A tryptophan set in a helix, with an alanine and an isoleucine nearby, marks the site on a gammaproteobacterial acylphosphatase against which this antibody Fv is modelled. The site runs from that hydrophobic patch through a loop to a strand. Every structure and binding effect described here is predicted by computation, and none was measured in a laboratory.

The target sequence is: MAKICISAFVAGKVQGVWFRKSTMDEALSYGLTGWVRNLSDGRVQVMLCGESNAVRQVEAWLQIGPALANVAQVISESLPYDESFNGFVMRGDEREC

The starting Fv is: VH: QVQLVQSGAEVKKPGSSVKVSCKASGYTFTDYPISWVRQAPGQGLEYLGIILPYNVYANYNEKFKGRVTITADKSTSTAYMELSSLRSEDTAVYYCARSSIQPRDLENFMDVWGQGTMVTVSS VL: DVVMTQSPLSLPVTLGQPASISCRSSQSVQYNPDNIYLYWFQQRPGQSPRRLIYEASKRASGVPDRFSGSGSGTDFTLKISRVEAEDVGVYYCMQSFRRPYTFGQGTKLEIK

Computed backbone of the complex, before any changes:
Amino acid sequence: MAKICISAFVAGKVQGVWFRKSTMDEALSYGLTGWVRNLSDGRVQVMLCGESNAVRQVEAWLQIGPALANVAQVISESLPYDESFNGFVMRGDEREC
Amino acid sequence: QVQLVQSGAEVKKPGSSVKVSCKASGYTFTDYPISWVRQAPGQGLEYLGIILPYNVYANYNEKFKGRVTITADKSTSTAYMELSSLRSEDTAVYYCARSSIQPRDLENFMDVWGQGTMVTVSS
Amino acid sequence: DVVMTQSPLSLPVTLGQPASISCRSSQSVQYNPDNIYLYWFQQRPGQSPRRLIYEASKRASGVPDRFSGSGSGTDFTLKISRVEAEDVGVYYCMQSFRRPYTFGQGTKLEIK
Repeated sequence: MAKICISAFVAGKVQGVWFRKSTMDEALSYGLTGWVRNLSDGRVQVMLCGESNAVRQVEAWLQIGPALANVAQVISESLPYDESFNGFVMRGDEREC
Repeated sequence: QVQLVQSGAEVKKPGSSVKVSCKASGYTFTDYPISWVRQAPGQGLEYLGIILPYNVYANYNEKFKGRVTITADKSTSTAYMELSSLRSEDTAVYYCARSSIQPRDLENFMDVWGQGTMVTVSS
Repeated sequence: DVVMTQSPLSLPVTLGQPASISCRSSQSVQYNPDNIYLYWFQQRPGQSPRRLIYEASKRASGVPDRFSGSGSGTDFTLKISRVEAEDVGVYYCMQSFRRPYTFGQGTKLEIK
């Protein structure tokens, strides 16, 4: 119905298991914009933006992830829709200051 | 109106397998995950795993060492839990519960439970 | 695994009197003040568990207002302001902050 964004942090066995690639594929299949990246503490961070139903479907998928992952936790927050993102991309490992 | 109905009691021998069904009604099956929990006689509750029925992906408690398999059939709105290599300590009531996999949707987490399925493992 | 520890494990109570059950987690089950992954369940004799409280303090639909939950971080409490005969059963706290999801040992409430 409405467009939203979510910011999510994914913990567990989630790096080195194709998590970023799989997240991008899921997000693109739902027409979402945003990004996904690995964090230095072993987590994956995801920004998902688009139609609220589509965003929530990919958010739900993050609870499971790809076959090689073992997701222990997903913490997410809803944010106002941000139209500035173009497509959905994998980012390199970055520290947010 | 929202209802989870489980298959009937089972008596099994050690080393065999059991498959418990959980049929959902009164809501859109693919919108809610199903969790599985067991309770040994006179003991507490133990989480087994969760399935997201929309894409049939499952996540498991590693304690069960790959002995548990959770599946779903969208066409019949039914989730299944199979436990293999049964031991006497697997004697328990097995429950399914409707859950929320959305991180911020705590209100719908384990809000509806099946009636339970007694599984007895005896030699 | 996050260990959930309840106290007391057995709670005899006189009808009409208050009851209080404590639950402690081995690590925080809270992301921020508004995101507390703590639940309370009631299991009456011979029945399936029934959820009473979510988010540490919010009553589930249809739960009487004599049930209340409180706490944060690692320390949580379930209170029953006036125990009724139908409240007999086992009460479990449970966390969904980190998998595997874990329950407390249970507190058996009995009428004296």

Binder residues are labelled HC (heavy chain) or LC (light chain), and unlabelled residues belong to the target. Numbering is sequential along each chain and follows no antibody scheme. At the outset, CDR-H2 lies against the helix, CDR-H3 spans helix and strand, and the light chain mainly covers the strand. Each mutant is made from, and compared with, the best design so far, called the incumbent.

HC P33F replaces a CDR-H1 proline that has no stable contact with the target. On a quick computational pass, the edit seems to help binding greatly, and it is carried forward. The phenylalanine rests against Gln63 and Ile64, while HC Asn59 gains a hydrogen bond to the Val71 backbone and LC Arg99 loses one to Gln63. The ring probably covers helix surface that proline cannot reach.

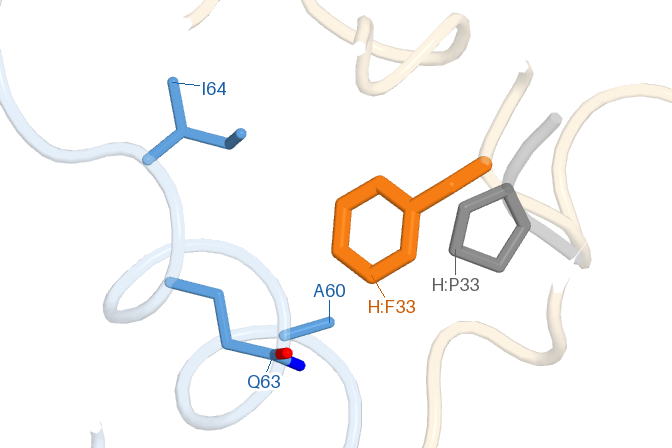
HC P33F is shown beside Ala60, Gln63 and Ile64, with the old side chain in gray, the new one in orange and target residues in blue. Here and below, any dashes link polar atoms that lie close in one sampled model; some don't hold up in repeat predictions, and the text doesn't count them.

HC I101L alters a CDR-H3 isoleucine that touches Ala60 and hydrogen-bonds through its backbone to Gln63. In simulations of the complex, the mutant is predicted to bind more favorably than the incumbent, which it replaces. Leucine keeps both interactions, while HC Phe33 reaches Ala60 and HC Pro103 settles against Val74. Moving the side-chain branch away from the backbone may let these neighbours sit more snugly.

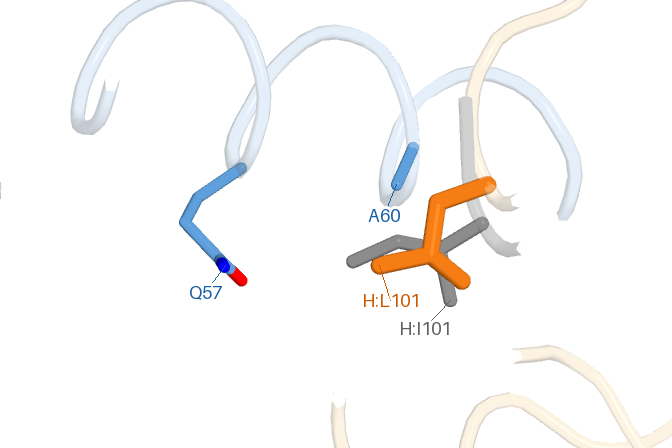
HC I101L is shown with Gln57 and Ala60.

HC Y54P and HC N55D come together in CDR-H2, where the tyrosine lies against Gln57 and hydrogen-bonds to its backbone, and the asparagine grazes Glu26 and Trp61. Following these edits, the target is expected to be bound far worse than by the incumbent. No reliable bound structure emerges. Proline could distort the loop and aspartate could repel Glu26, but their effects cannot be separated.

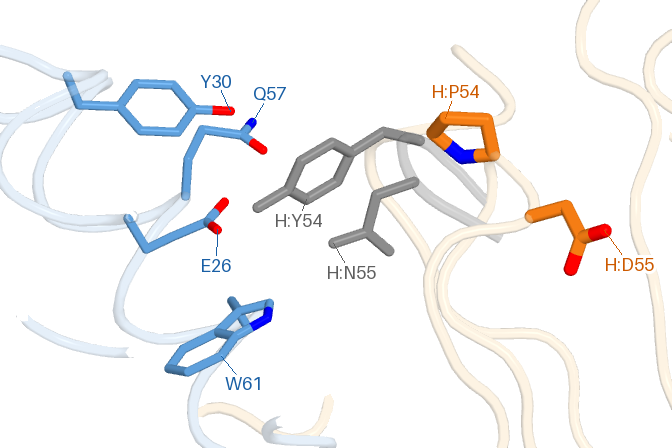
HC Y54P and HC N55D are laid onto the earlier design's pose beside Glu26, Tyr30, Gln57 and Trp61.

LC Y31K replaces a CDR-L1 tyrosine that leans on Ile75 and hydrogen-bonds to Glu77. The prediction is that the edit hurts binding badly. The model cannot place this mutant with confidence, so no contacts explain the loss. A nearby glutamate is evidently not enough to make lysine suitable.

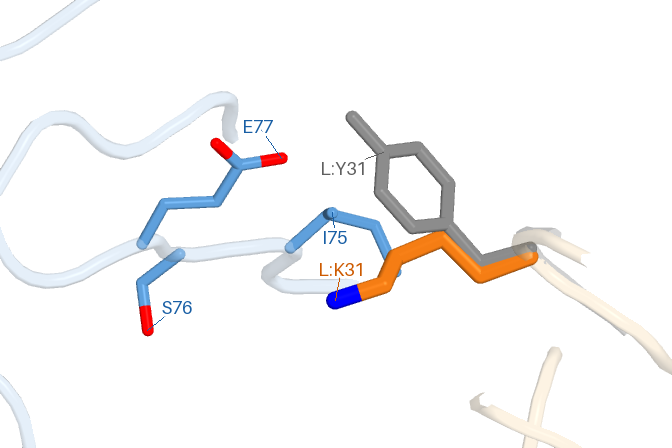
LC Y31K is laid onto the earlier design's pose beside Ile75, Ser76 and Glu77.

LC Y31P exchanges the same tyrosine, the partner of Ile75 and Glu77, for proline. The modelled mutant binds far less favorably than the incumbent. Proline only brushes Ile75, and HC Pro103 leaves Val74, although HC Glu62 gains contact with Asn70. Reduced cover of Ile75, perhaps with a strained loop, is the likely cost.

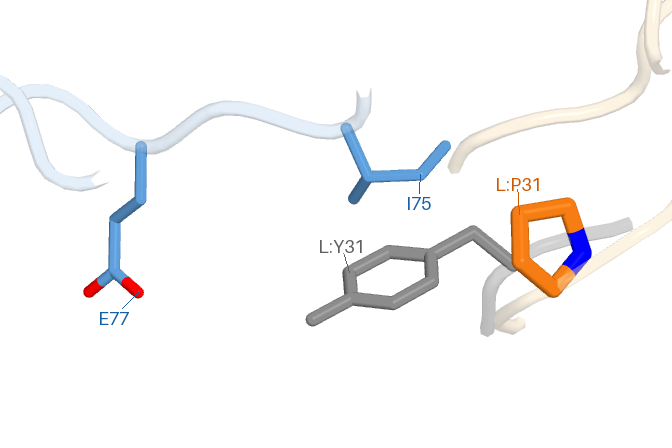
LC Y31P is shown with Ile75 and Glu77.

HC L52I and HC Y54D change a CDR-H2 leucine that contacts Ala60, Trp61 and Ile64, and the tyrosine beside Gln57. After these edits, the target is predicted to be bound far worse, and no trustworthy pose is found. Either altered branching against the hydrophobic patch or a new charge beside it could be responsible.

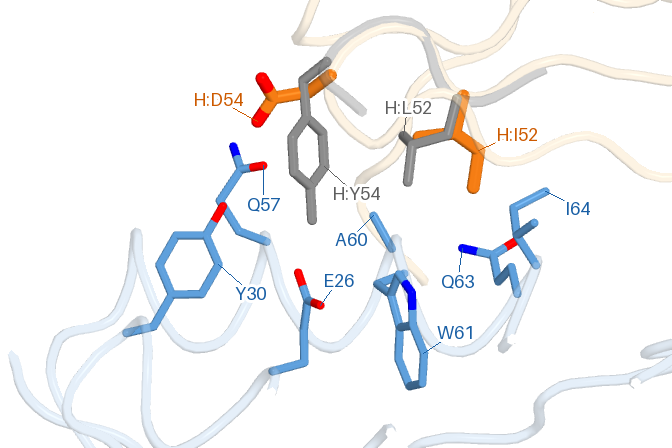
HC L52I and HC Y54D are laid onto the earlier design's pose near Tyr30, Gln57, Ala60, Trp61 and Ile64.

HC Y57L and LC R98L replace a CDR-H2 tyrosine lying on Trp61 and Ile64 and a CDR-L3 arginine lying on Ala72. By computation the pair seems to help binding, and both edits join the incumbent. HC Leu57 holds only Ile64, LC Leu98 meets Gln73, and HC Leu52 parts from Trp61. Compact nonpolar side chains may fit these places better, though neither edit can be credited alone. Extensive contact with the tryptophan appears unnecessary.

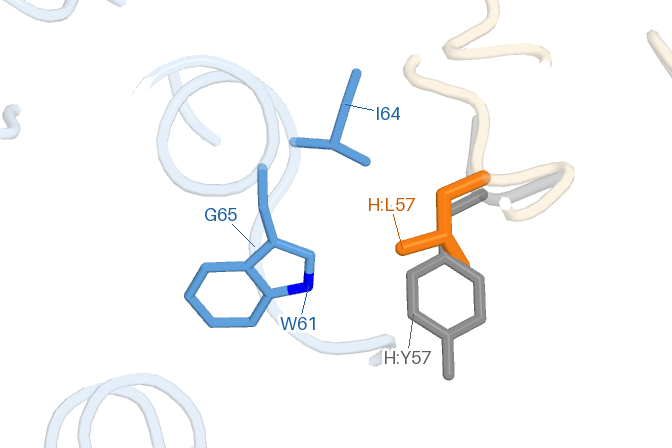
HC Y57L is shown with Trp61, Ile64 and Gly65.

LC Y31D returns to the CDR-L1 tyrosine, which now contacts only Ile75. The mutant is computed to bind about as favorably as the incumbent, which stays. Aspartate maintains the Ile75 contact. Although lysine and proline were tried in an earlier background, the comparison suggests that keeping this contact matters more than having an aromatic ring.

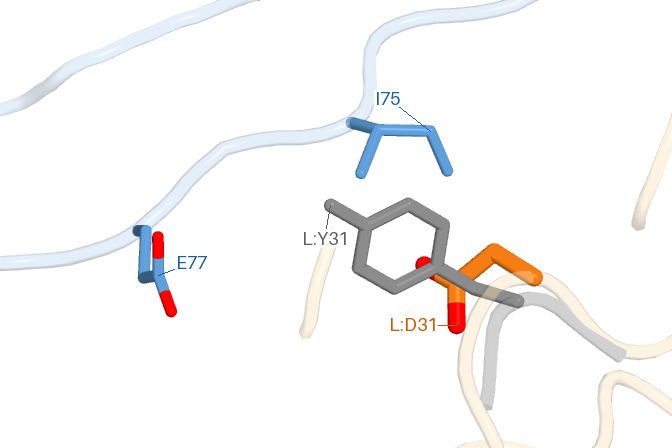
LC Y31D is shown with Ile75 and Glu77.

HC A58D and LC F97W alter a CDR-H2 alanine at the fringe of Ile64 and a CDR-L3 phenylalanine that meets Gln73 through packing and a backbone hydrogen bond. With both in place, the target is expected to be bound far worse. Yet tryptophan keeps those interactions and adds Ile75, aspartate remains peripheral, and HC Asn59 gains Ile64. The contacts do not explain the result, though a charge near hydrophobic surface or a crowded indole might.

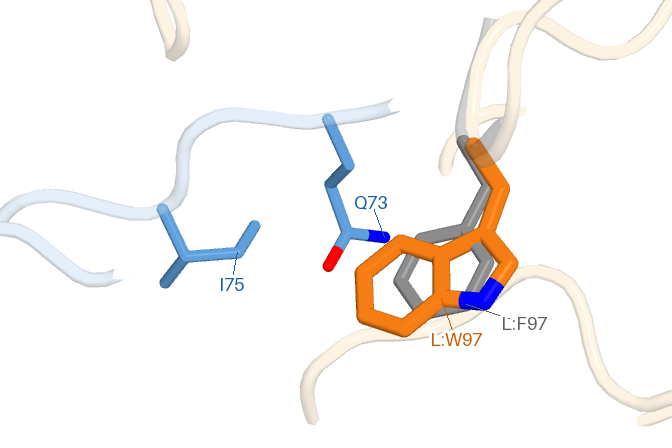
LC F97W is shown with Gln73 and Ile75.

HC Q102M replaces a CDR-H3 glutamine lying along Arg56. The edit seems binding-neutral in the model and is not retained. Methionine makes the same contact, which suggests that a side chain of similar length serves without the amide.

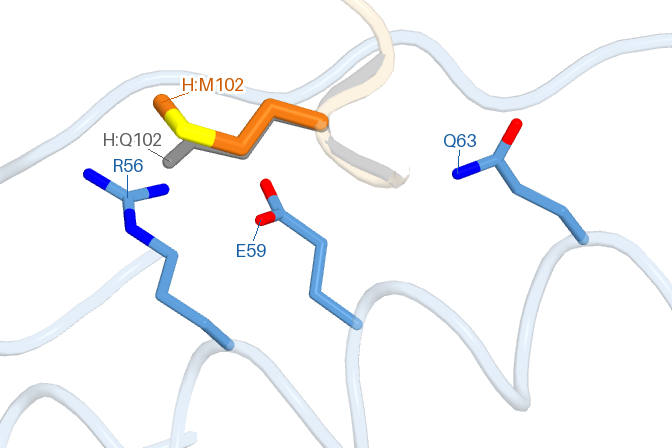
HC Q102M is shown with Arg56, Glu59 and Gln63.

HC P103N and HC R104Q change a CDR-H3 proline nestled among Glu59, Gln63 and Val74, and an arginine that hydrogen-bonds to the Ser76 backbone. The mutant is predicted to bind less favorably than the incumbent. Asparagine loses Glu59 but adds hydrogen bonds to Ser76 and the Val74 backbone, while glutamine scarcely reaches Ser76. The new bonds may not repay the loss of proline's rigidity, arginine's reach, or both.

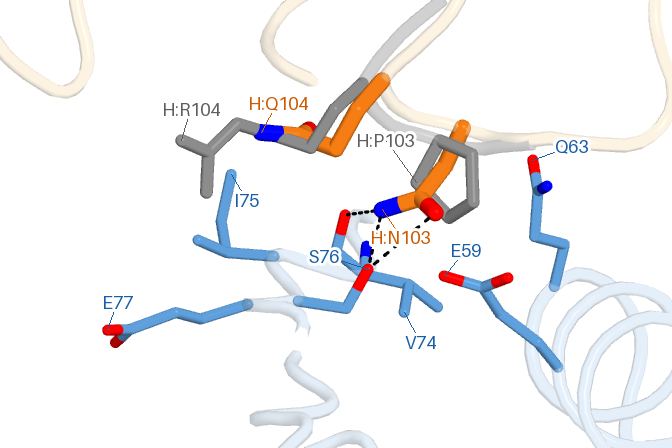
HC P103N and HC R104Q are shown with Glu59, Gln63 and Val74 through Glu77.

HC F33L shrinks the ring that spans Ala60, Gln63 and Ile64 to a leucine. Following this edit, the target is predicted to be bound worse than by the incumbent. Leucine merely skims Gln63, although HC Leu52 regains Trp61 and HC Arg104 settles on Ser76 and Glu77. The broad aromatic face is probably what suits this stretch of helix.

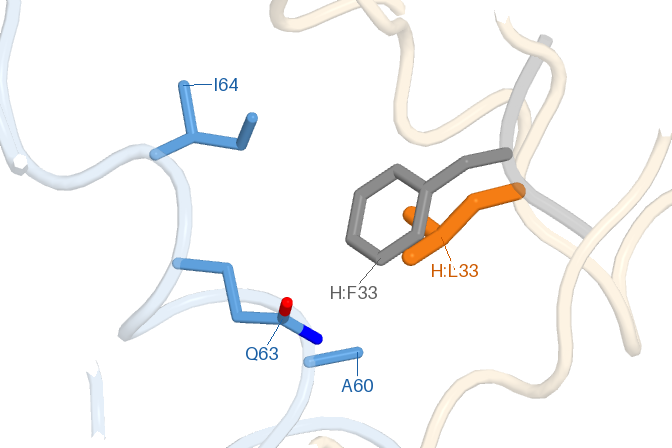
HC F33L is shown with Ala60, Gln63 and Ile64.

LC R99W replaces a CDR-L3 arginine that hydrogen-bonds to the backbones of Gln63 and Val71, rests on Ala72 and pairs with it backbone to backbone. A quick computational pass finds the edit roughly neutral for binding, and the incumbent stands. Tryptophan keeps only the Ala72 interactions. Elsewhere, the HC Thr30 backbone bonds to Gln57, HC Leu52 meets Trp61, HC Asn59 trades its Asn70 bond for contact with Ile64, and HC Phe33 loses Ile64. These gains and losses may cancel.

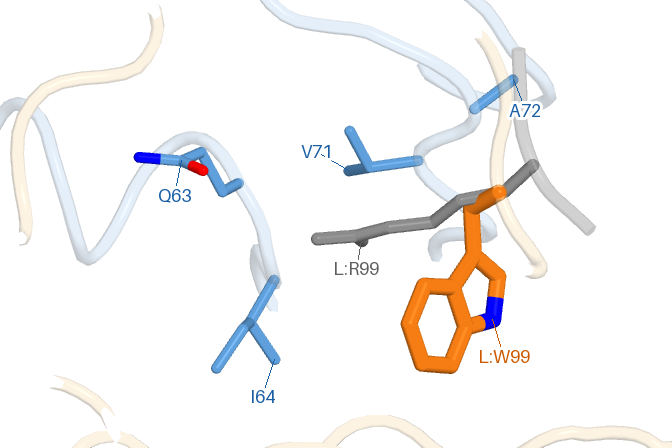
LC R99W is shown with Gln63, Ile64, Val71 and Ala72.

HC L57R and LC R99L change the leucine on Ile64 and the same arginine beside Gln63, Val71 and Ala72. In the modelled complex, this mutant binds far less favorably. HC Arg57 still touches Ile64, while LC Leu99 retains only the Ala72 interactions. HC Thr30 and HC Leu52 again gain Gln57 and Trp61, and HC Asn59 shifts its bond from Asn70 to the Gln63 backbone. Since tryptophan is tolerated in place of LC Arg99, the charge against Ile64 is a plausible cause, but it is not tested alone.

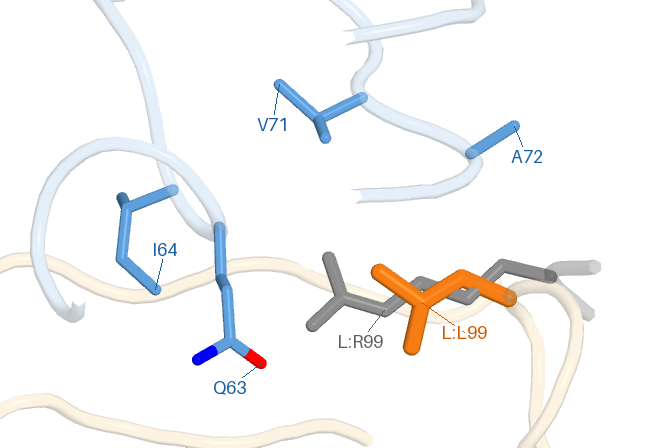
LC R99L is shown with Gln63, Ile64, Val71 and Ala72.

HC Y54L edits a tyrosine that by now only grazes Tyr30 and Gln57. The target is expected to be bound about as well as by the incumbent, which remains. Leucine is equally peripheral. The ring therefore seems dispensable here, and the earlier losses may reflect proline, aspartate or their accompanying edits.

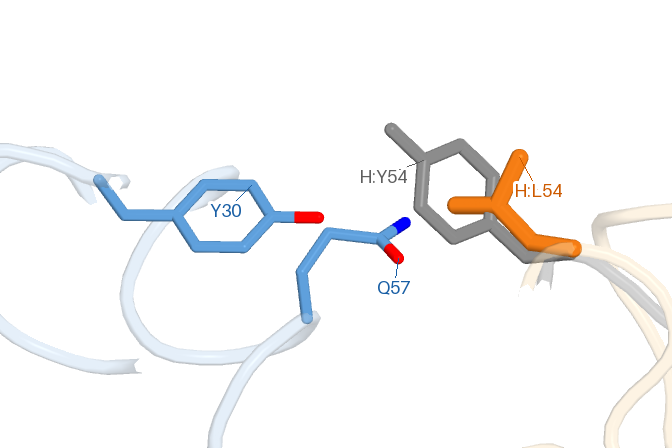
HC Y54L is shown with Tyr30 and Gln57.

HC A58V enlarges the alanine at the edge of Ile64. Predicted binding seems essentially unchanged, and the edit is not kept. Valine also makes only glancing contact, so its extra carbons probably bury little target surface.

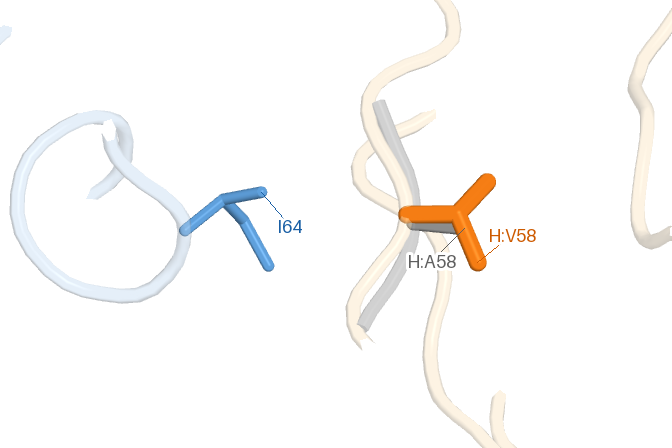
HC A58V is shown with Ile64.

HC F33M and LC L98D replace the ring over Ala60, Gln63 and Ile64 and the leucine on Gln73. From simulations of the complex, the mutant is expected to bind less favorably than the incumbent. Methionine holds only Ile64, and aspartate hardly reaches Ala72 or Gln73. HC Leu52, HC Arg104 and LC Phe97 gain contacts with Trp61, Ser76 and Ile75, respectively. Thinner packing at either edited position could account for the decline.

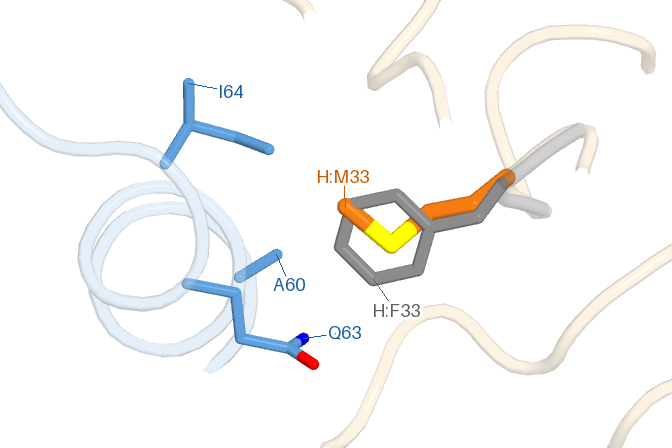
HC F33M is shown with Ala60, Gln63 and Ile64.

HC L106E changes a CDR-H3 leucine with no persistent target contact. Following this edit, the target is predicted to be bound worse than by the incumbent. Glutamate makes no lasting contact either, so the interface offers no direct explanation. An effect on loop shape or overall charge is possible.

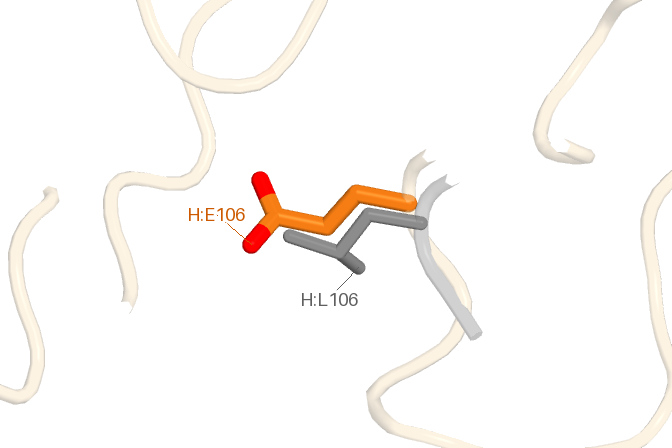
HC L106E is shown with no target residue close enough to be drawn.

The best design overall carries HC P33F, HC I101L, HC Y57L and LC R98L. It is predicted to bind far better than the starting Fv, and its interface is modelled with confidence.

Its sequence is: VH: QVQLVQSGAEVKKPGSSVKVSCKASGYTFTDYFISWVRQAPGQGLEYLGIILPYNVLANYNEKFKGRVTITADKSTSTAYMELSSLRSEDTAVYYCARSSLQPRDLENFMDVWGQGTMVTVSS VL: DVVMTQSPLSLPVTLGQPASISCRSSQSVQYNPDNIYLYWFQQRPGQSPRRLIYEASKRASGVPDRFSGSGSGTDFTLKISRVEAEDVGVYYCMQSFLRPYTFGQGTKLEIK

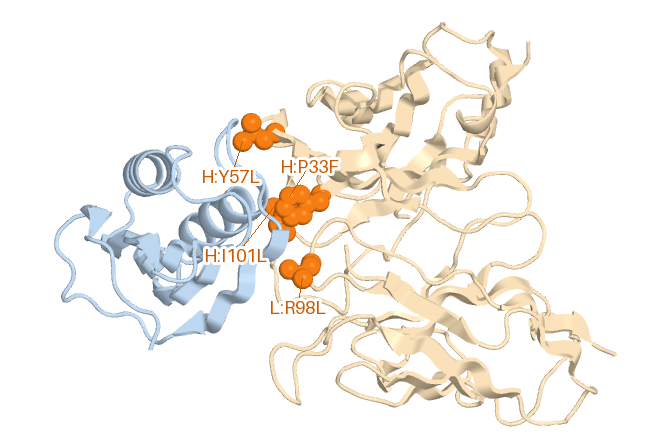
The whole final complex is shown with the target in pale blue, the binder in pale orange and the side chains that differ from the start as orange spheres.

The predictions favor a binder that covers Ala60, Gln63 and Ile64 with well-fitted nonpolar side chains. The clearest preference is for the aromatic HC Phe33, supported by HC Leu52, HC Leu57 and HC Leu101. HC Pro103 and HC Arg104 are best kept as a pair linking helix to strand. Along the strand, the favored arrangement puts LC Phe97 and LC Leu98 on Gln73, and LC Tyr31 and LC Tyr37 on Ile75. Hydrogen bonds from HC Asn59 to Asn70 and Val71, and from the CDR-L3 backbone to Ala72 and Gln73, complete the interface.

There is latitude for HC Leu54, HC Val58, HC Met102, LC Asp31 or LC Trp99, each taken singly. The predictions disfavor giving up the ring of HC Phe33, putting lysine or proline in place of LC Tyr31, and making HC Leu106 acidic. They also advise caution with new charges in CDR-H2: every mutant carrying one is computed to bind far worse, although each also carries a second edit.